# Side-chain substitutions in a minibinder against a Bacteroidaceae Sel1 repeat protein

The binder covered a largely helical surface of a Sel1 repeat family protein from Bacteroidaceae, where a hydrophobic patch lay among charged and polar side chains, many of them acidic.

Target sequence: MADPQYQNQKAYEYGKALGLCGKGQAALVHGNYKEAFDAFEEAMKLENAEAMFFIGVCCELGMGVNVNHELAKECYSLGSQYGSINAKQAIERINQNGFWPATDQTRQNFRNALKMQIEIQGNAAMMNRNFNNSNQSNSTKDYGACPNCHGTGRCTMCAGRGEWKDNNGIYHDCSICHGGGQCPSCHGSGKLR

Starting binder, 63 residues: MSEAEFRRVLRLIRTTLRLMEARDPQAEGHEEYVREAVERYARDPDLVRRLLRIFEEHRPDFP

Computed backbone of the complex, before any changes:
């Protein structure tokens, strides 16, 4: 039989790890790399799989830690083992195409993609409230063109291709749309509903 | 704990140790972290001893 105190502790740690991973993502978007790495490391200690993916990215791109390709691969592999689809896709990308170059442009591209992903999650929560909400605040609504794709319906990280091609002609799966090519916020419509 | 779960926990602890060292080469909390982590996962005294011995032999400063 599972010990109830042990199960309560595991549930607490799960929620704490989610919060820490979210803190790390926010810090990463703002370029606060040491803060981001600290938060992701603590979430990883509590078995958060997406934090393992983000630490892998930090090691691959030199965000809060020196570039270390072997450690990046290990973090991605561990994250995949714990259920991170992003980490699994990172391994596949690296095997097929090699590591991303650790340049300011690559770091900025990743931060931009992450910012959009966070905005998608917030919009989804708003949409759920709109189904169950009898009144609305006009100060928080943005109607019309999808803010993530600017009305195109395409994933902005890969420009709708679901992948990108490196200088060697090798395709890499987009980490945001996971190969689908459609804007995750509007599912290809170009509009929020 | 199954053997697959044991191997996964071992990997997590080892990788965490490597990350701690990568962030701060002067990291001194490795042994404290290992004990805390092992106690979190292992309920069997033999399993605890097995894990602790492995980490004493495989420090995180491997390449």
């Amino acid at each position: 039989m599972a010990d109830p105190q042990y199960q309560n502790q595991k549930a607490y740690e799960y929620g704490k790890a989610l919060g820490l991973c979210g803190k790390g993502q926010a810090a990463l978007v703002h370029g606060n790399y040491k803060e981001a790495f600290d938060a992701f490391e603590e979430a990883m200690k509590l078995e958060n799989a997406e934090a393992m993916f983000f630490i892998g990215v930090c090691c691959e791109l030199g965000m809060g830690v020196n570039v270390n390709h072997e450690l990046a691969k290990e973090c991605y592999s561990l994250g995949s083992q714990y259920g991170s689809i992003n980490a699994k896709q990172a391994i596949e990308r690296i095997n097929q195409n090699g590591f991303w170059p650790a340049t300011d442009q690559t770091r900025q591209n990743f931060r931009n993609a992450l910012k959009m992903q966070i905005e998608i999650q917030g919009n989804a929560a708003m949409m759920n409230r709109n189904f169950n909400n009898s009144n609305q605040s006009n100060s928080t609504k943005d109607y019309g063109a999808c803010p993530n794709c600017h009305g195109t319906g395409r994933c902005t990280m890969c420009a709708g291709r679901g992948e990108w091609k490196d200088n060697n002609g090798i395709y890499h799966d987009c980490s945001i749309c996971h190969g689908g090519g459609q804007c995750p916020s509007c599912h290809g419509s170009g509009k929020l509903r | 704990m199954s053997e697959a779960e044991f191997r996964r926990v071992l990997r997590l602890i080892r990788t965490t140790l490597r990350l701690m060292e990568a962030r701060d080469p002067q990291a001194e909390g490795h042994e404290e972290y290992v004990r805390e982590a092992v106690e979190r996962y292992a309920r069997d005294p033999d399993l605890v001893r097995r894990l602790l011995r492995i980490f004493e032999e495989h420090r995180p400063d491997f390449p």

Binder helix 1 laid L12, T15 and L19 across the patch formed by target M44, I55, L71, C75 and L78, with binder R11 and R23 reaching acidic residues on either side. Helix 2 met target E13, K45 and E47. All structures and effects on binding reported here were computed, and are plausible estimates rather than measurements.

Each mutant was built on and compared with the baseline, the best design up to that point. All substitutions were in the binder.

## 1. R11→S and R23→S

R11→S with R23→S was predicted to impair binding severely. Binder R11 had formed a salt bridge with target E74 and hydrogen bonds with S77 and Q81, while binder R23 had paired with target D38 and E41. The mutant could not be placed reliably, perhaps because short, neutral serines could replace neither the reach nor the charge of arginine.

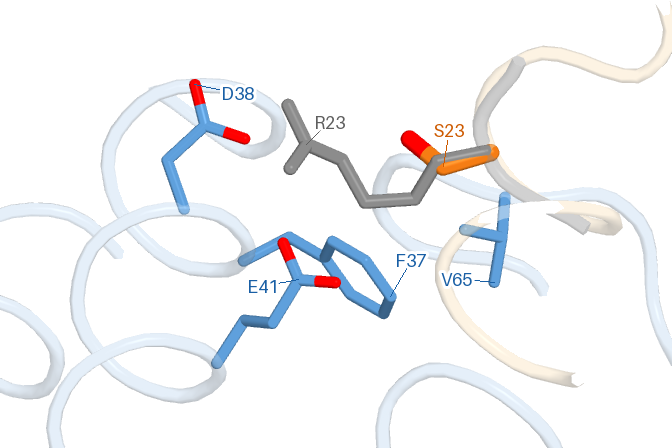
R23→S beside target F37, D38, E41 and V65, with the old side chain gray, the new one orange and target residues blue. Throughout, dashed lines are the polar contacts of just the one model drawn; only those that persist from model to model count as bonds in the text.

## 2. R8→I and T16→Q

For the R8→I, T16→Q mutant, the modelled interface bound worse, and the binder sat differently. Binder position 8 left target Q81 and Y82 for F37, I55, C59, V65 and L71, while position 16 left target K45 and only grazed L78 and Q81. The isoleucine may have favored hydrophobic surroundings at the expense of the original arrangement.

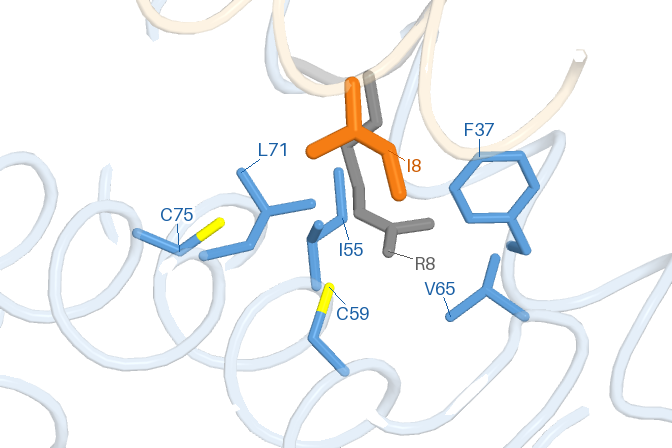
R8→I among target F37, I55, C59, V65, L71 and C75, with the old binder superposed on the new pose.

## 3. R8→Y, V9→S and Y41→A

With R8→Y, V9→S and Y41→A, computed binding came out far weaker than for the baseline. Binder Y8 still lay against target Q81 and Y82, adding a backbone hydrogen bond with the latter, and position 9 remained marginal. Binder A41 lost the tyrosine's hydrogen bond to target E47, a plausible cause that was not tested separately.

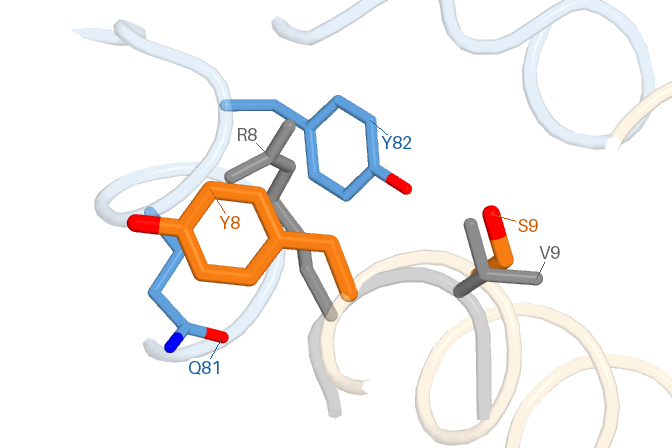
R8→Y and V9→S beside target Q81 and Y82.

## 4. R14→Q, R23→E and Y41→F

In this model, R14→Q, R23→E and Y41→F appeared to leave the binder much worse at binding. No dependable pose emerged. Binder R14 had made no lasting contact, but glutamate at 23 would probably repel target D38 and E41, and phenylalanine at 41 lacked the hydroxyl to bond with target E47.

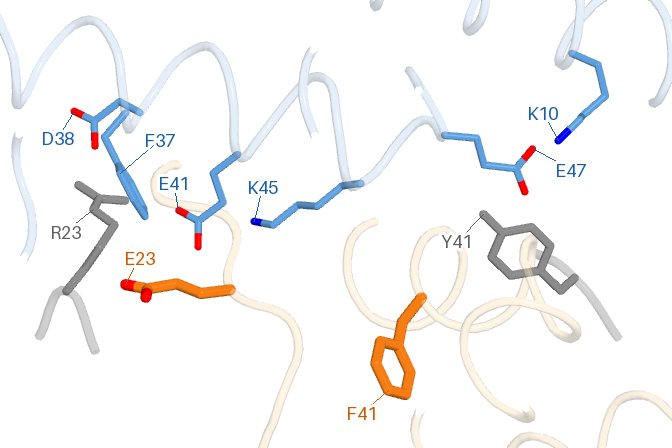
R23→E and Y41→F superposed on the earlier pose, near target F37, D38, E41 and E47.

## 5. T15→V and R18→S

Introducing T15→V and R18→S kept predicted affinity about the same. Valine, similar in size to threonine, gave up the hydrogen bond to target E74 but stayed against M44 and L78. Binder S18 only brushed target L71, where arginine had rested. Both lost interactions seemed dispensable, but without a gain the starting design remained the baseline.

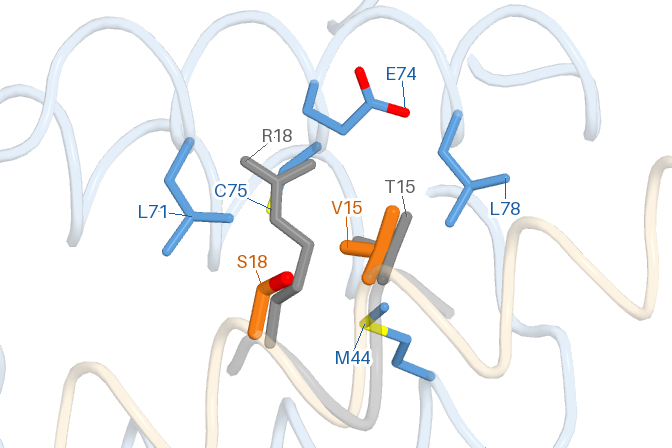
T15→V and R18→S beside target M44, L71, E74, C75 and L78.

## 6. R11→E, A22→V and Y41→I

R11→E, A22→V and Y41→I were expected to weaken binding greatly. The mutant's position was uncertain, but the charge reversal would set a carboxylate near target E74, and isoleucine could not reproduce the hydrogen bond to target E47. Binder A22 had only skimmed target V65 and L71, leaving the valine's role unclear.

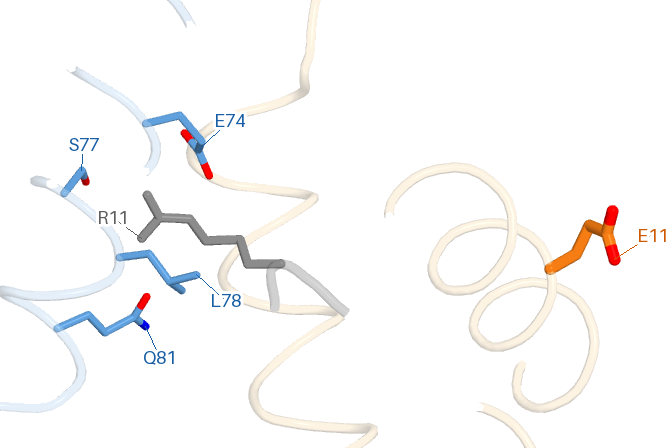
R11→E superposed on the earlier pose, near target E74, S77, L78 and Q81.

## 7. L12→M, T16→V and A22→R

For the L12→M, T16→V, A22→R mutant, predicted binding was far worse, with no trustworthy placement. Binder L12 had rested on target M44 and L78, and binder T16 on target K45. Altered packing there, or crowding by a long arginine near target V65 and L71, might have been responsible.

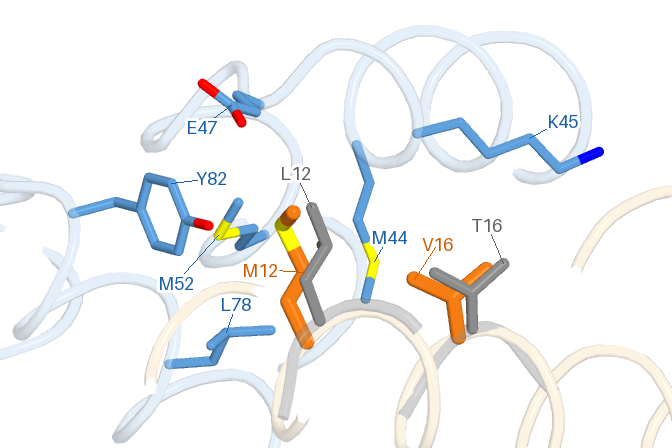
L12→M and T16→V superposed on the earlier pose, near target M44, K45, L78 and Y82.

## 8. R8→L and A37→V

With R8→L and A37→V, computed binding came out stronger, and this mutant became the baseline. Binder L8 lay against target Q81 and Y82, as arginine had, and binder position 37 made no persistent contact before or after. The contacts thus did not explain the gain. Leucine may have suited the tyrosine ring, or valine the binder's own packing.

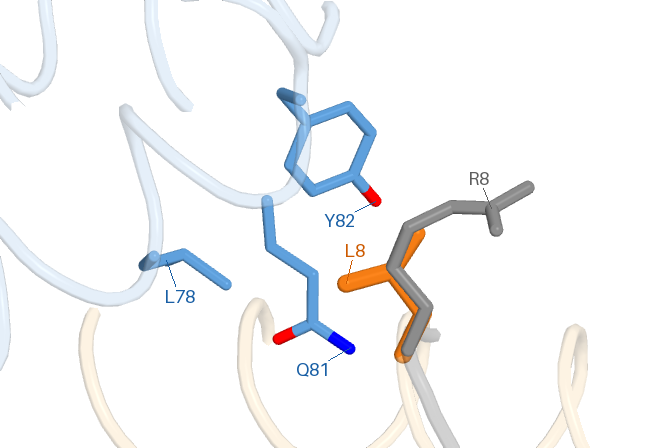
R8→L beside target L78, Q81 and Y82.

## 9. L8→M and L19→A

In this model, L8→M and L19→A appeared to make a far poorer binder, whose pose was unresolved. Binder L19 had nestled among target M44, I55, L71 and C75, and alanine would probably leave that hydrophobic site underfilled. Methionine at 8, beside target Q81 and Y82, may also have contributed.

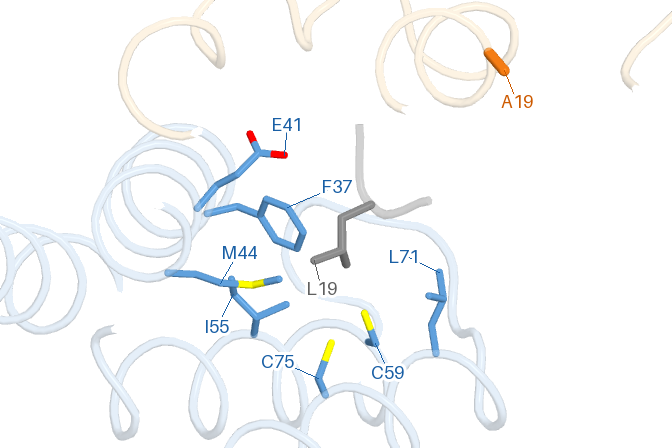
L19→A superposed on the earlier pose, near target M44, I55, L71 and C75.

## 10. A22→N and Y41→K

Introducing A22→N and Y41→K sharply lowered predicted affinity. No convincing complex was obtained. Although lysine could in principle pair with target E47, it may have been a poor replacement for the rigid, hydrogen-bonding tyrosine. Asparagine would also bring a polar group toward the nonpolar target residues V65 and L71.

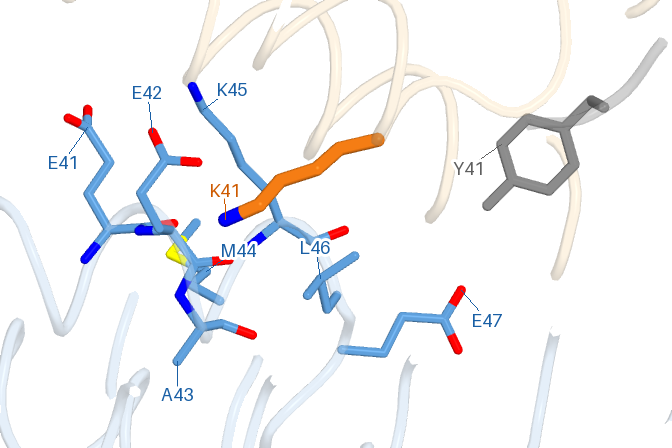
Y41→K superposed on the earlier pose, near target M44, K45, L46 and E47.

## 11. L8→M, L19→E and E36→S

L8→M, L19→E and E36→S were predicted to damage binding heavily, and the binder's orientation was left in doubt. Binder E36 had scarcely reached target K45, and the substitution at 8 was conservative. The likeliest cost was therefore that of stripping water from a glutamate to bury it against target M44 and I55.

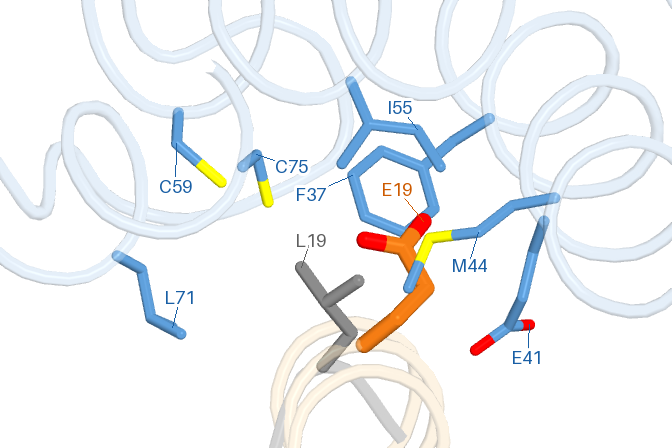
L19→E superposed on the earlier pose, near target F37, M44, I55, L71 and C75.

## 12. A4→P, E36→F and R40→F

For the A4→P, E36→F, R40→F mutant, the modelled interface bound better, and all three substitutions entered the baseline. Binder R40 had formed salt bridges with target E13 and E47 and a hydrogen bond to the K45 backbone, but lay near the like charge of target K10. Its replacement packed against target E13, L46 and E47.

Binder F36 settled on target K45 and L46, binder Y41 gained packing against target E47, and the proline made no steady contact. Aromatic coverage and relief of repulsion may together have outweighed the lost polar bonds.

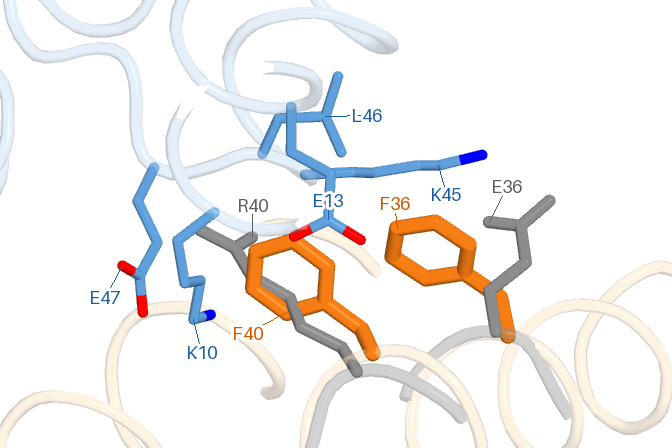
R40→F and E36→F near target K10, E13, K45, L46 and E47, with the old binder superposed on the new pose.

## 13. L8→W and R11→S

With L8→W and R11→S, computed binding fell far below that of the baseline. The mutant found no well-defined seat. Serine presumably could not sustain the arginine's bonds to target E74, S77 and Q81, and tryptophan may have been too bulky beside target Y82.

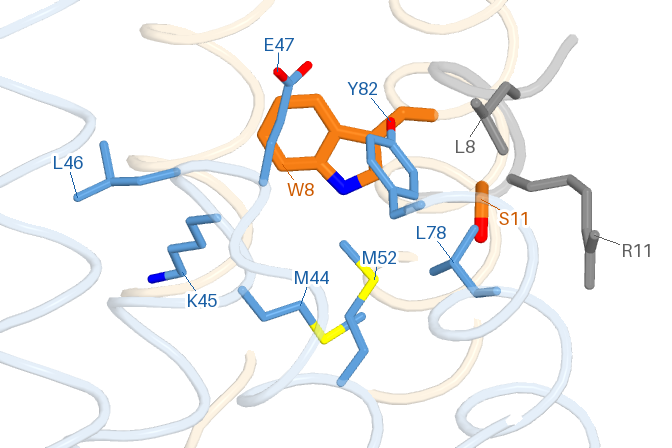
L8→W and R11→S superposed on the earlier pose, with target M44, M52, L78 and Y82.

## 14. L8→I, R11→A and R18→A

In this model, L8→I, R11→A and R18→A appeared to leave binding much weaker. No reliable geometry was available. Since shortening binder R18 had been tolerated in mutant 5, suspicion fell on the lost salt bridge to target E74, although isoleucine at 8 had also accompanied the decline in mutant 2.

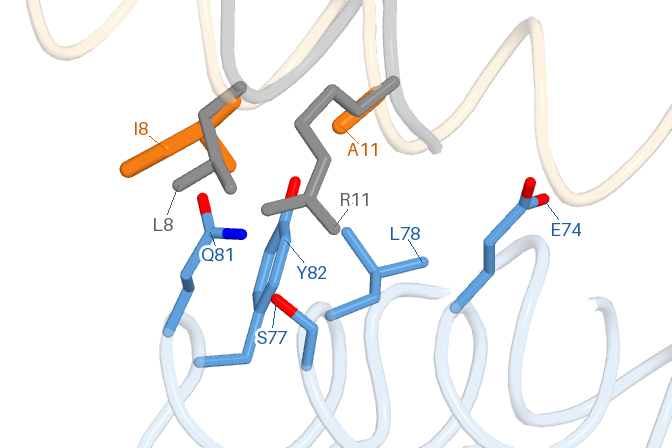
L8→I and R11→A beside target E74, S77, L78, Q81 and Y82.

## 15. L8→R and T15→V

Introducing L8→R and T15→V left predicted affinity roughly unchanged, and the baseline was kept. The restored arginine lay against target Q81 and Y82, while valine again held target M44 and L78 without bonding to E74. Leucine at 8 therefore seemed inessential in this background.

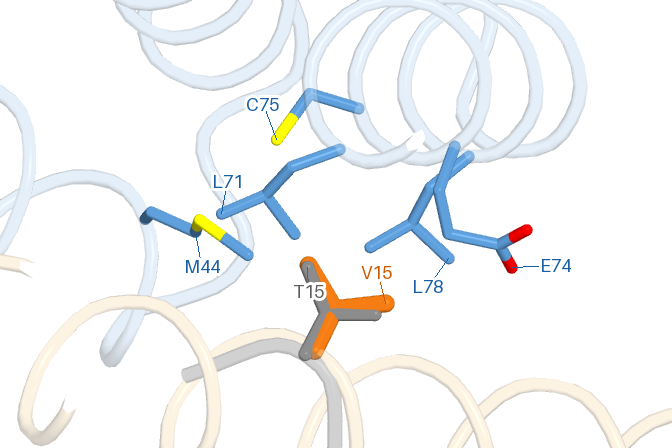
T15→V beside target M44, L71, E74, C75 and L78.

## 16. F40→R and I54→V

F40→R with I54→V was predicted to make little difference to binding and was not retained. Arginine regained salt bridges with target E13 and E47 but no longer covered L46, and binder Y41 lost its hold on target E47. These effects may have cancelled. Binder position 54, in helix 3, had no stable contact with the target.

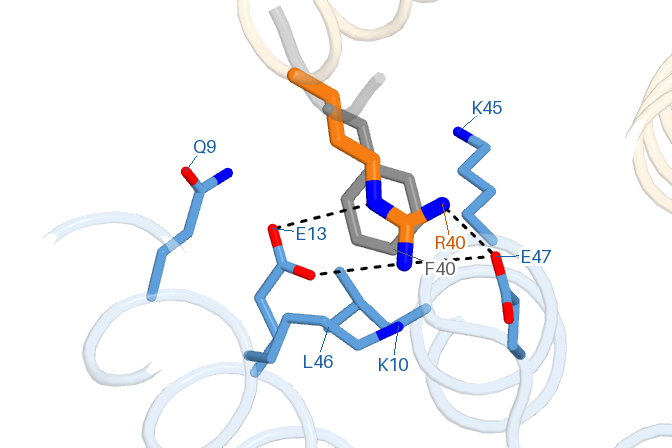
F40→R beside target Q9, K10, E13, K45, L46 and E47.

## 17. L19→W and R43→N

For the L19→W, R43→N mutant, modelled binding was far worse, and no clear arrangement emerged. Tryptophan was probably too large for the leucine's site among target F37, M44, I55 and C75. Replacing R43 in the binder's loop also removed the side chain that had paired with target D3 and leaned on Y6.

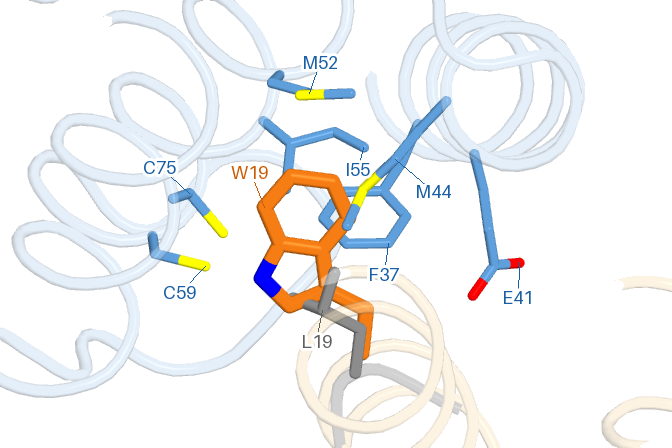
L19→W superposed on the earlier pose, near target F37, M44, I55 and C75.

## 18. L8→R, T15→V and F40→R

With L8→R, T15→V and F40→R, computed binding came out weaker than for the baseline. Binder R8 kept target Q81 and Y82, but binder V15 now met only target L78. Binder R40 regained its salt bridges while approaching the positive target K10, and binder Y41 lost its packing against target E47. Each substitution had been tolerated in mutant 15 or 16, suggesting that small costs accumulated.

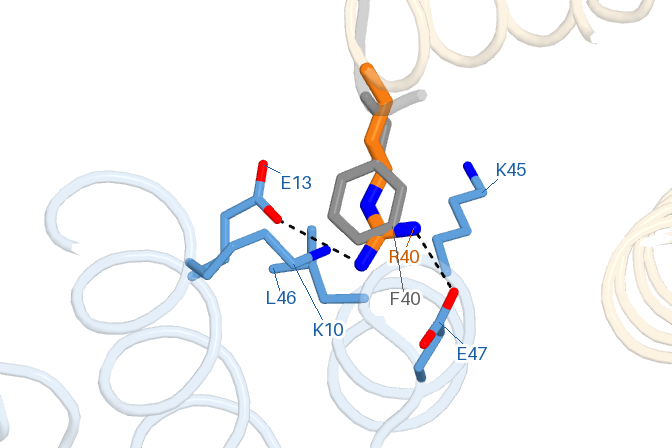
F40→R beside target K10, E13, K45, L46 and E47.

## The resulting design and the target's preferences

The best design overall was mutant 12, which carried A4→P, R8→L, E36→F, A37→V and R40→F. It was predicted to bind better than the starting design, through a confidently modelled interface.

Final sequence: MSEPEFRLVLRLIRTTLRLMEARDPQAEGHEEYVRFVVEFYARDPDLVRRLLRIFEEHRPDFP

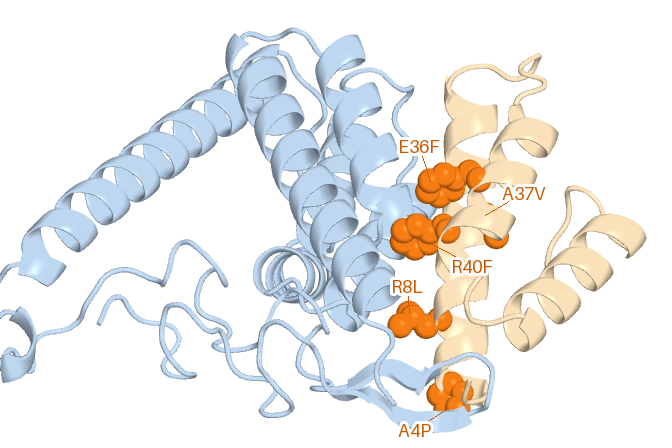
The final complex, with the target pale blue, the binder pale orange and side chains that differ from the start as orange spheres.

Because substitutions were always combined, preferences at single positions remained inferences. On binder helix 1, the predictions favored leucines at 12 and 19 over the hydrophobic patch, flanked by arginines at 11 and 23 facing target E74 and D38. Position 8 accepted leucine or arginine, 15 threonine or valine, and 18 arginine or serine. On helix 2, they favored phenylalanines at 36 and 40 around target L46 and a tyrosine at 41 bonded to target E47, with binder R43 reaching target D3 from the loop.

The predictions disfavored every mutant that replaced binder R11, R23 or Y41, or made position 19 small, charged or very bulky. They also argued against stacking tolerated substitutions at 8, 15 and 40.